Researcher: The target is a MacB-like periplasmic core domain-containing protein from an Acidobacteriota bacterium.

Target sequence: MVVKANAQVIPMSFRDMISAADTIVVAETIDSRSEWVNTGTSRAIVTRVTFRVTNTLKGLDRILMPLEFLGGTVGDTRQEVSGVPKFYLGDRAVLFVSGERTASPIVGRMQGLFPINTGPDGSEYVTLHDQRAFSTTDQIGAPILVSPVAIPTMSLAAFQDAITQLTQ

Starting nanobody: QVQLVETGGGLVQPGGSLRLSCTASGFTFSKVLMTWYRQAPGKQRELVAVINGRGTRTNYTDSVRGRFTISRDNTKNMVYLQMNSLKPEDTAVYYCNVFPYNSWGQGTQVTVSS

Co-folded model of the target and the binder:
Amino acid sequence: MVVKANAQVIPMSFRDMISAADTIVVAETIDSRSEWVNTGTSRAIVTRVTFRVTNTLKGLDRILMPLEFLGGTVGDTRQEVSGVPKFYLGDRAVLFVSGERTASPIVGRMQGLFPINTGPDGSEYVTLHDQRAFSTTDQIGAPILVSPVAIPTMSLAAFQDAITQLTQ
Amino acid sequence: QVQLVETGGGLVQPGGSLRLSCTASGFTFSKVLMTWYRQAPGKQRELVAVINGRGTRTNYTDSVRGRFTISRDNTKNMVYLQMNSLKPEDTAVYYCNVFPYNSWGQGTQVTVSS
């Protein structure tokens, strides 16, 4: 029998993510730049992402939120870091952010990233970071069983309300 | 009104390739998350692939990961599914769809047999 090495990804419930986050925001990616930085005897690529905040659900209210992520591309060199989310100009999401300085400030690696999507009528809803739909916050951090037929979604408004109810 | 029209299905041998297309109308296409589903005979409809409105985030069910590629052209209001290394287990009617409306078209038949 062989024991596989794993990434130690621990599923986080909705309440656990709210508790772990210093800041929770609705935000849009407006700038993303990668550069080399020194790490003592070597160097690494870091990507600095600037978010425009449209709503603050927990933590300090601000208009711009710069965050730093390990990895990225400079010239012909690319460094990919497992469990570090990527952001592209114009992407909108609800972000759960920790004040701890790690490879990614997003709570639970990618788990604290909730992309915002738009329905055909212009209504907005959120998904998990991997684009899977969910309809209640109890499904976050649990095994998600996706119905093969019409799957209800969690509206952005309902998701925001659920967060504010738990953050005071 | 949301309209989704799937094309590009057909009969192929195992190991072959097909490219499915979905033409969308009746909504602002570039903002809408698009999906491909499939339904094999006697089975429930299952998610195959998903792509967000900007085309920057994708996901796949495990059985097709590495073989299928979802993409979109927002200038043409089209979403595509490139299917490579096709297996008999991929035989199904394929549907594109949009959330939250979950409106279904007629689909396009893909048959993989020797």

Modeller: All structures and binding outcomes here are computed predictions, not measurements.

Researcher: What does R54K do? In the binder's CDR2, R54 forms a salt bridge with target D91, rests against G90 and hydrogen-bonds to the L89 backbone.

Modeller: It is predicted to be tolerated, without a gain, so the starting design remains the baseline. Lysine keeps the L89 bond but drops the other contacts. Binder T56 also loses its bond to target D91, and binder K31 its contact with target T118, so these interactions appear dispensable.

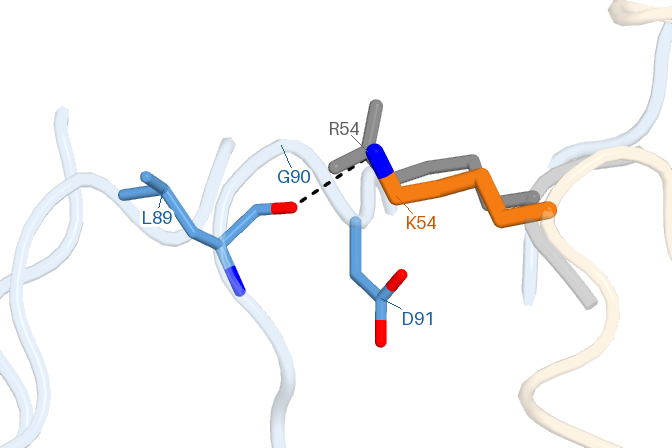
R54K beside target L89, G90 and D91, with the old side chain gray, the new one orange and target residues blue. Here and below, any dashes link polar atoms that lie close in one sampled model; the text follows the consensus of the predictions, so the two can differ.

Researcher: And V32Y in CDR1? The valine only grazes target T118, G119 and P120.

Modeller: That design underperforms in silico. Tyrosine sits against those residues, but binder V2 and F27 lose contact with P120. The ring may displace its neighbours from packing that was already useful.

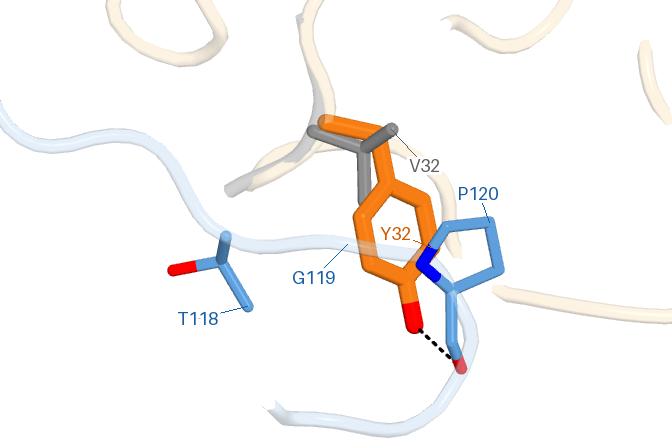
V32Y with target T118, G119 and P120.

Researcher: N59, in CDR2, lies against target D130 and hydrogen-bonds to its backbone. What about N59G?

Modeller: The predicted effect is negative. Glycine hardly reaches D130 and the bond disappears, which is the likely cost. Elsewhere, binder V32 gains contact with target G119, while binder K31 leaves target T118.

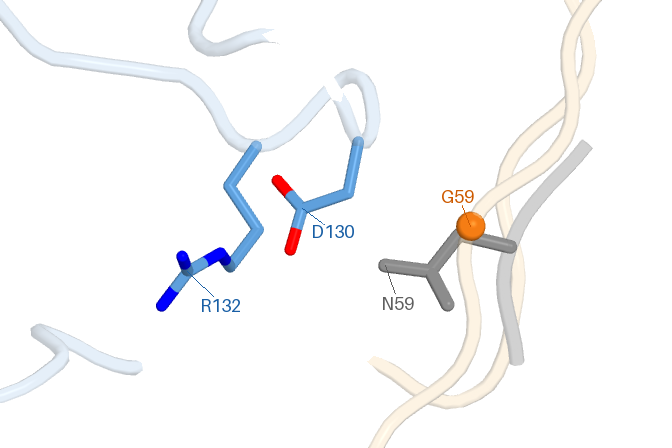
N59G near target D130 and R132.

Researcher: R57, also in CDR2, makes a salt bridge to target D91, bonds to the K86 backbone and leans on P115 and Q131. How does R57L fare?

Modeller: It is predicted to be severely damaging. No reliable bound arrangement emerges, so I cannot describe new contacts. Leucine lacks arginine's reach, charge and side-chain hydrogen-bond donors, so the mutation probably removes an anchor.

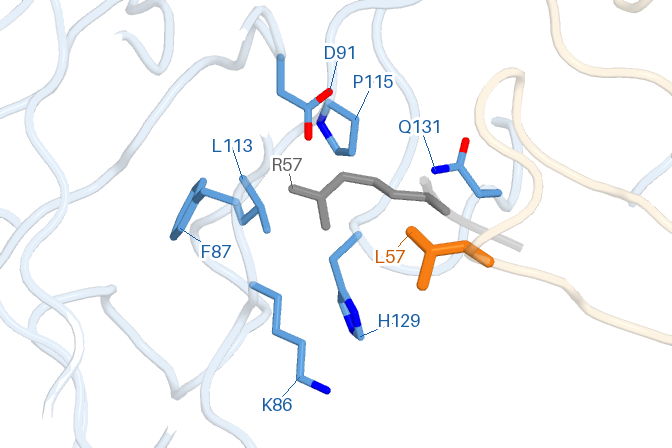
R57L among target K86, D91, P115 and Q131.

Researcher: What about L33Y in CDR1? The leucine makes only faint contact with target N117, T118, Y125 and Q131.

Modeller: It underperforms the baseline in silico. Tyrosine presses against N117 and Q131, bonds to the Q131 backbone and makes a backbone-to-backbone bond with T118. Binder F99 also meets target T153. These gains do not explain the result, though fitting a ring here may carry a cost.

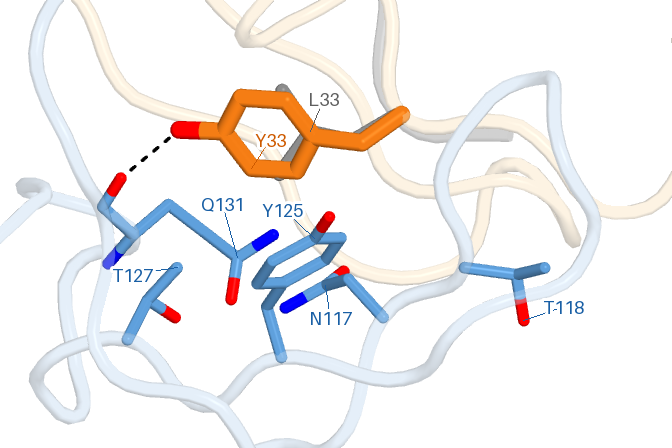
L33Y with target N117, T118, Y125 and Q131.

Researcher: N52, in CDR2, just brushes target D91, N117 and Q131. What happens with N52I?

Modeller: The predicted effect is strongly negative, and the binder cannot be placed with confidence. A branched hydrocarbon may be a poor match for these polar neighbours, even though asparagine touches them so lightly.

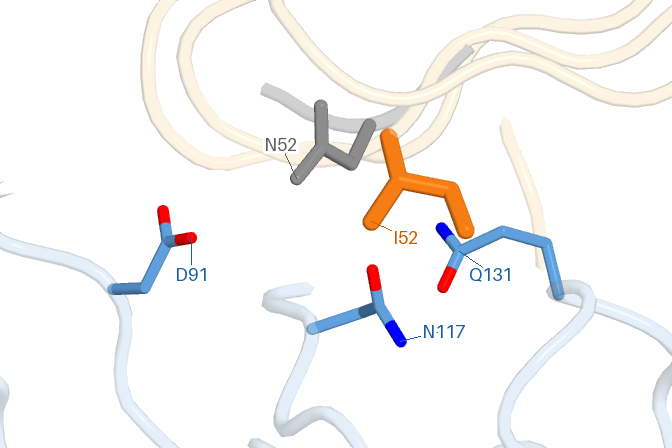
N52I laid onto the earlier design's pose, near target D91, N117 and Q131.

Researcher: And F99Q in CDR3? The phenylalanine skims target G119, P120, Y125 and I151.

Modeller: This is predicted to be advantageous, and the design becomes the baseline. Glutamine skims the same residues, plus target A150 and T153, so the contacts offer no clear explanation. A flexible polar side chain may suit the site better than a loosely seated ring.

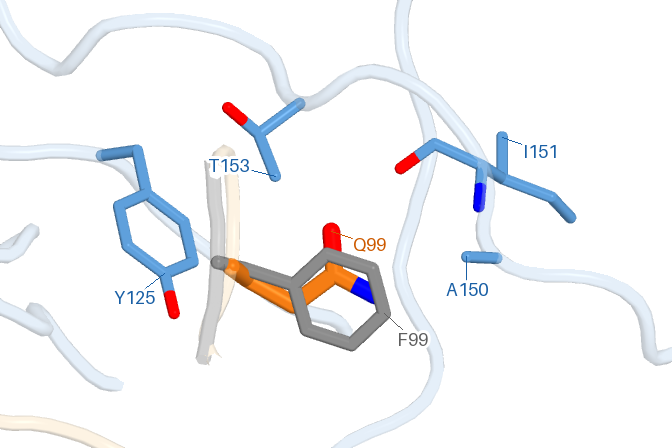
F99Q beside target Y125, A150, I151 and T153.

Researcher: In this baseline, binder L33 rests on target N117. What does L33F do?

Modeller: It underperforms badly in silico. There is no trustworthy pose to inspect, but together with the tyrosine result it suggests that an aromatic ring is too bulky here.

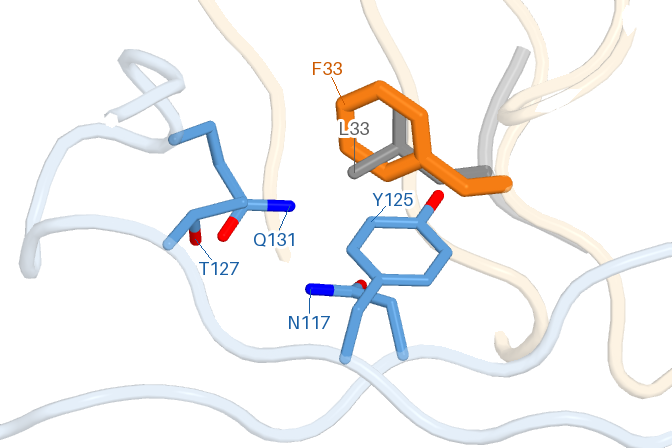
L33F with target N117, Y125, T127 and Q131.

Researcher: T56, in CDR2, touches target Y88 and hydrogen-bonds to D91. How about T56V?

Modeller: The predicted effect is neutral, and the baseline keeps threonine. Valine, similar in shape, preserves the Y88 contact without the bond, so the hydroxyl seems optional. Binder Y37 shifts from target V149 to I151, and binder Q99 meets target T153.

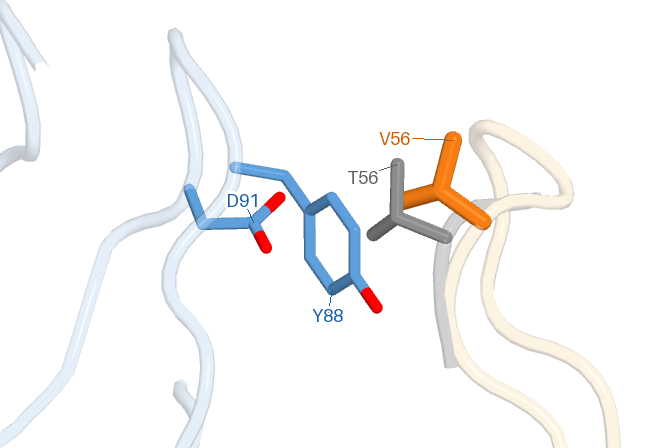
T56V next to target Y88 and D91.

Researcher: What about R57Y? The arginine still engages target K86, D91, P115 and Q131.

Modeller: Tyrosine is predicted to be highly damaging. It retains only the Q131 contact. Although it can donate a hydrogen bond, its rigid, neutral side chain apparently cannot replace arginine's link between the D91 carboxylate and the K86 backbone.

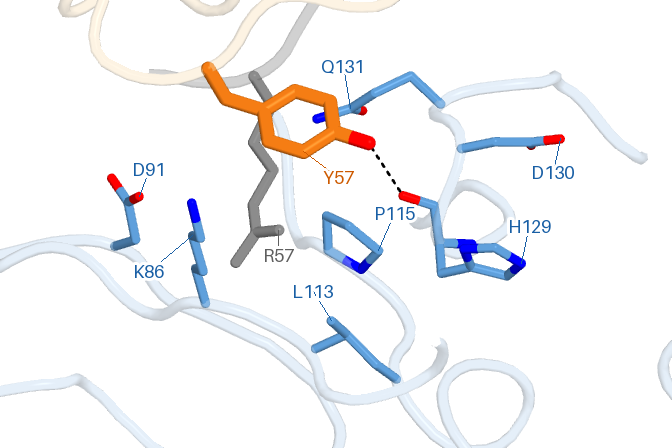
R57Y among target K86, D91, P115 and Q131.

Researcher: And R57L, replacing that same arginine and its contacts, now with F99Q present?

Modeller: The design underperforms in silico. This time a pose is available: leucine touches only target Q131. Binder L33 also reaches Q131, while binder R54 comes off target G90. The missing salt bridge and backbone bond are again the likely cause.

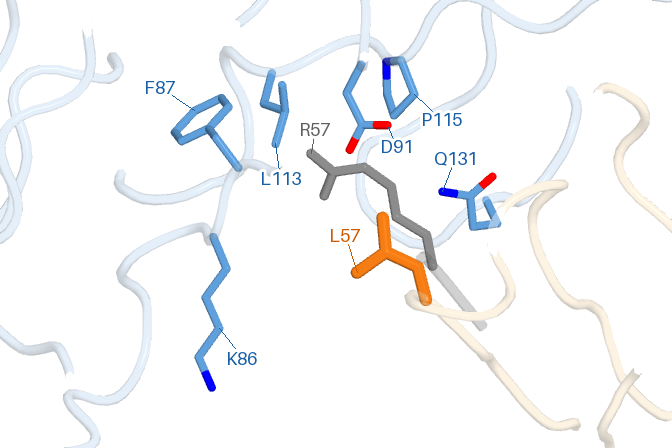
R57L with target K86, D91, P115 and Q131.

Researcher: How does L33H fare, in place of the leucine lying against target N117?

Modeller: Its predicted effect is sharply negative. Histidine contacts N117 and Q131 and hydrogen-bonds to the latter, while binder Y37 loses target V149. As with tyrosine, added polar contact does not seem to offset the cost of a ring.

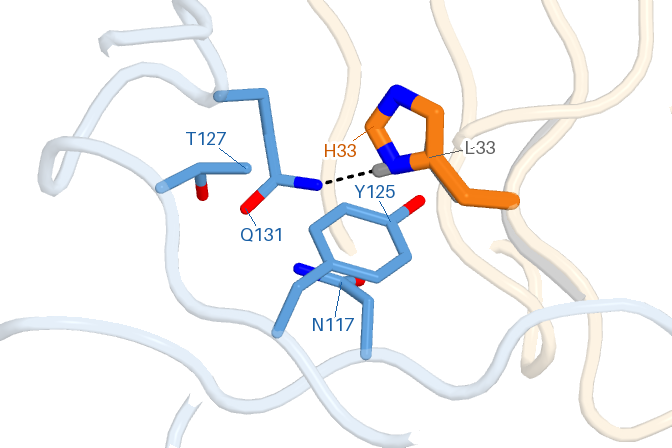
L33H near target N117, Y125, T127 and Q131.

Researcher: And L33V, at that same contact with target N117?

Modeller: It outperforms the baseline by a wide margin in silico and is carried forward with F99Q. Valine still touches N117. Binder Q99 gains a hydrogen bond to target Y125, and binder R45 meets target P148, while binder V2 and Y37 lose target P120 and V149, respectively. The smaller side chain may let neighbouring CDR3 settle more favorably.

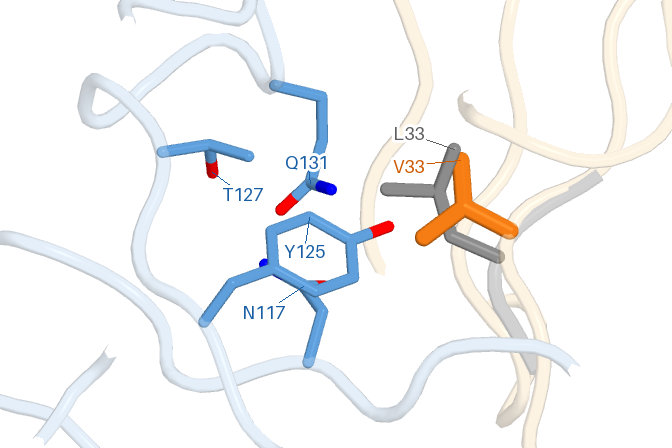
L33V near target N117, Y125, T127 and Q131.

Researcher: What does N59D do? The asparagine still sits against target D130, bonded to its backbone.

Modeller: It is predicted to be very damaging. Aspartate stays against D130 but loses the bond and brings negative charges together, so repulsion probably compounds the loss of a donor. Binder Q44 and R45 also leave target P148, and binder R57 leaves target P115, although binder Q99 gains a bond to the target Q131 backbone.

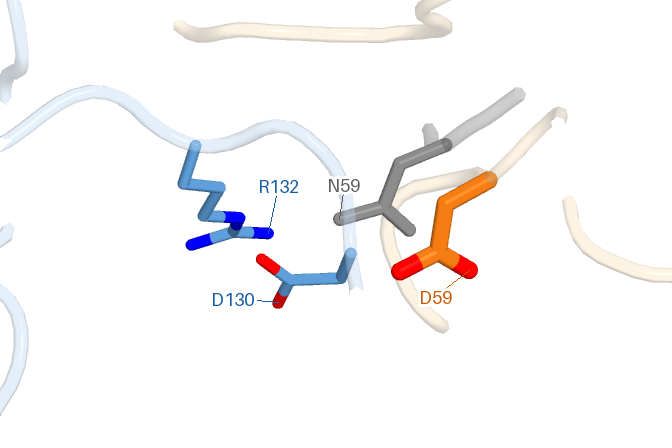
N59D beside target D130 and R132.

Researcher: P100, in CDR3, now rests against target T153. What about P100S?

Modeller: The predicted effect is positive, so it joins the baseline. Serine hydrogen-bonds to the backbone of target I151. Binder Q99 gains contact with target A133 and a bond to the Q131 backbone; binder V2 regains target P120, while binder R45 loses target P148. Both the new donor and release from proline's rigidity may contribute.

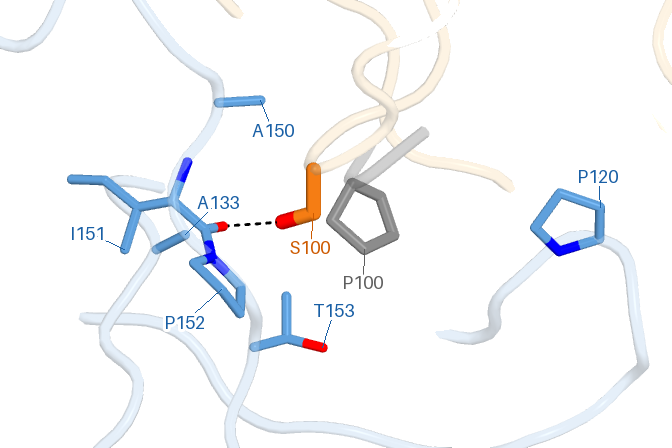
P100S with target A133, I151 and T153.

Researcher: And the reversal Q99F? The glutamine now touches target Y125 and A133, and bonds to Y125 and the Q131 backbone.

Modeller: That design underperforms heavily in silico. Phenylalanine lies against target Y125, T127, A133 and T153, but its side chain cannot make those hydrogen bonds. Broader packing appears to be a poor substitute.

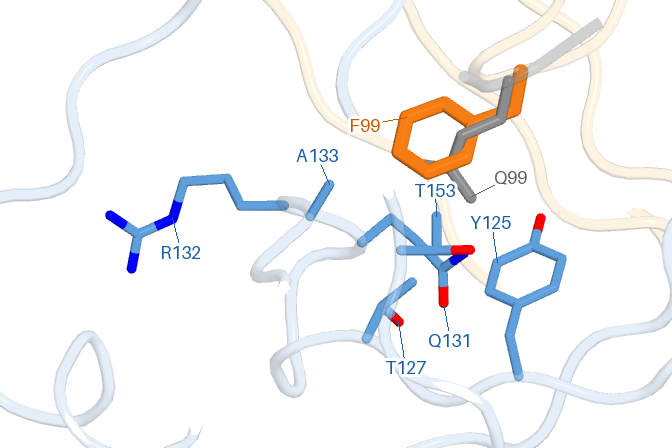
Q99F among target Y125, T127, Q131, A133 and T153.

Researcher: Binder N52 now sits against target Q131. How does N52L fare?

Modeller: The predicted effect is strongly negative. Leucine keeps that contact, and binder T58 adds a backbone bond to Q131, so the contacts do not account for it. As with isoleucine, a larger hydrophobic group may fit poorly in polar surroundings.

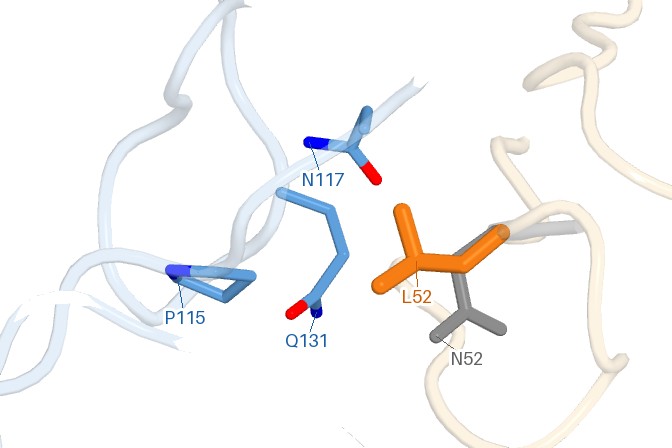
N52L with target P115, N117 and Q131.

Researcher: Which design is best overall?

Modeller: L33V+F99Q+P100S, which far outperforms the start in silico and has a confidently predicted interface.

Final sequence: QVQLVETGGGLVQPGGSLRLSCTASGFTFSKVVMTWYRQAPGKQRELVAVINGRGTRTNYTDSVRGRFTISRDNTKNMVYLQMNSLKPEDTAVYYCNVQSYNSWGQGTQVTVSS

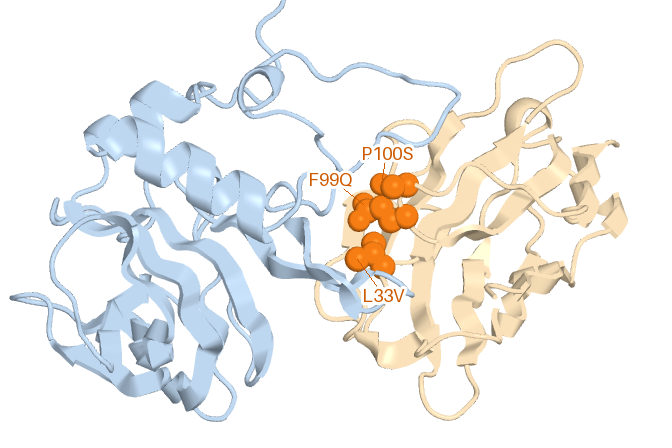
The final complex, with the target pale blue, the binder pale orange and the L33V+F99Q+P100S side chains as orange spheres.

Researcher: What does this target want from a binder?

Modeller: The predictions favor a polar anchor in CDR2: arginine at 57 linking target D91 and the K86 backbone, a neutral hydrogen-bond donor at 59 for the target D130 backbone, and asparagine at 52 beside target Q131. Binder positions 54 and 56 are more forgiving, at least of conservative mutations.

In CDR1, they favor compact valines at 32 and 33, against target P120 and N117. In CDR3, they favor polar side chains: glutamine at 99 bonding to target Y125 and Q131, and serine at 100 bonding to the target I151 backbone. Binder V2, F27, V98 and Y101 also surround target P120, though no mutation tests them.

They argue against rings at binder positions 32, 33 and 99, leucine or isoleucine at 52, uncharged replacements at 57, and glycine or a negative charge at 59. Extra contacts alone are a poor guide, since several designs gain them and still underperform in silico.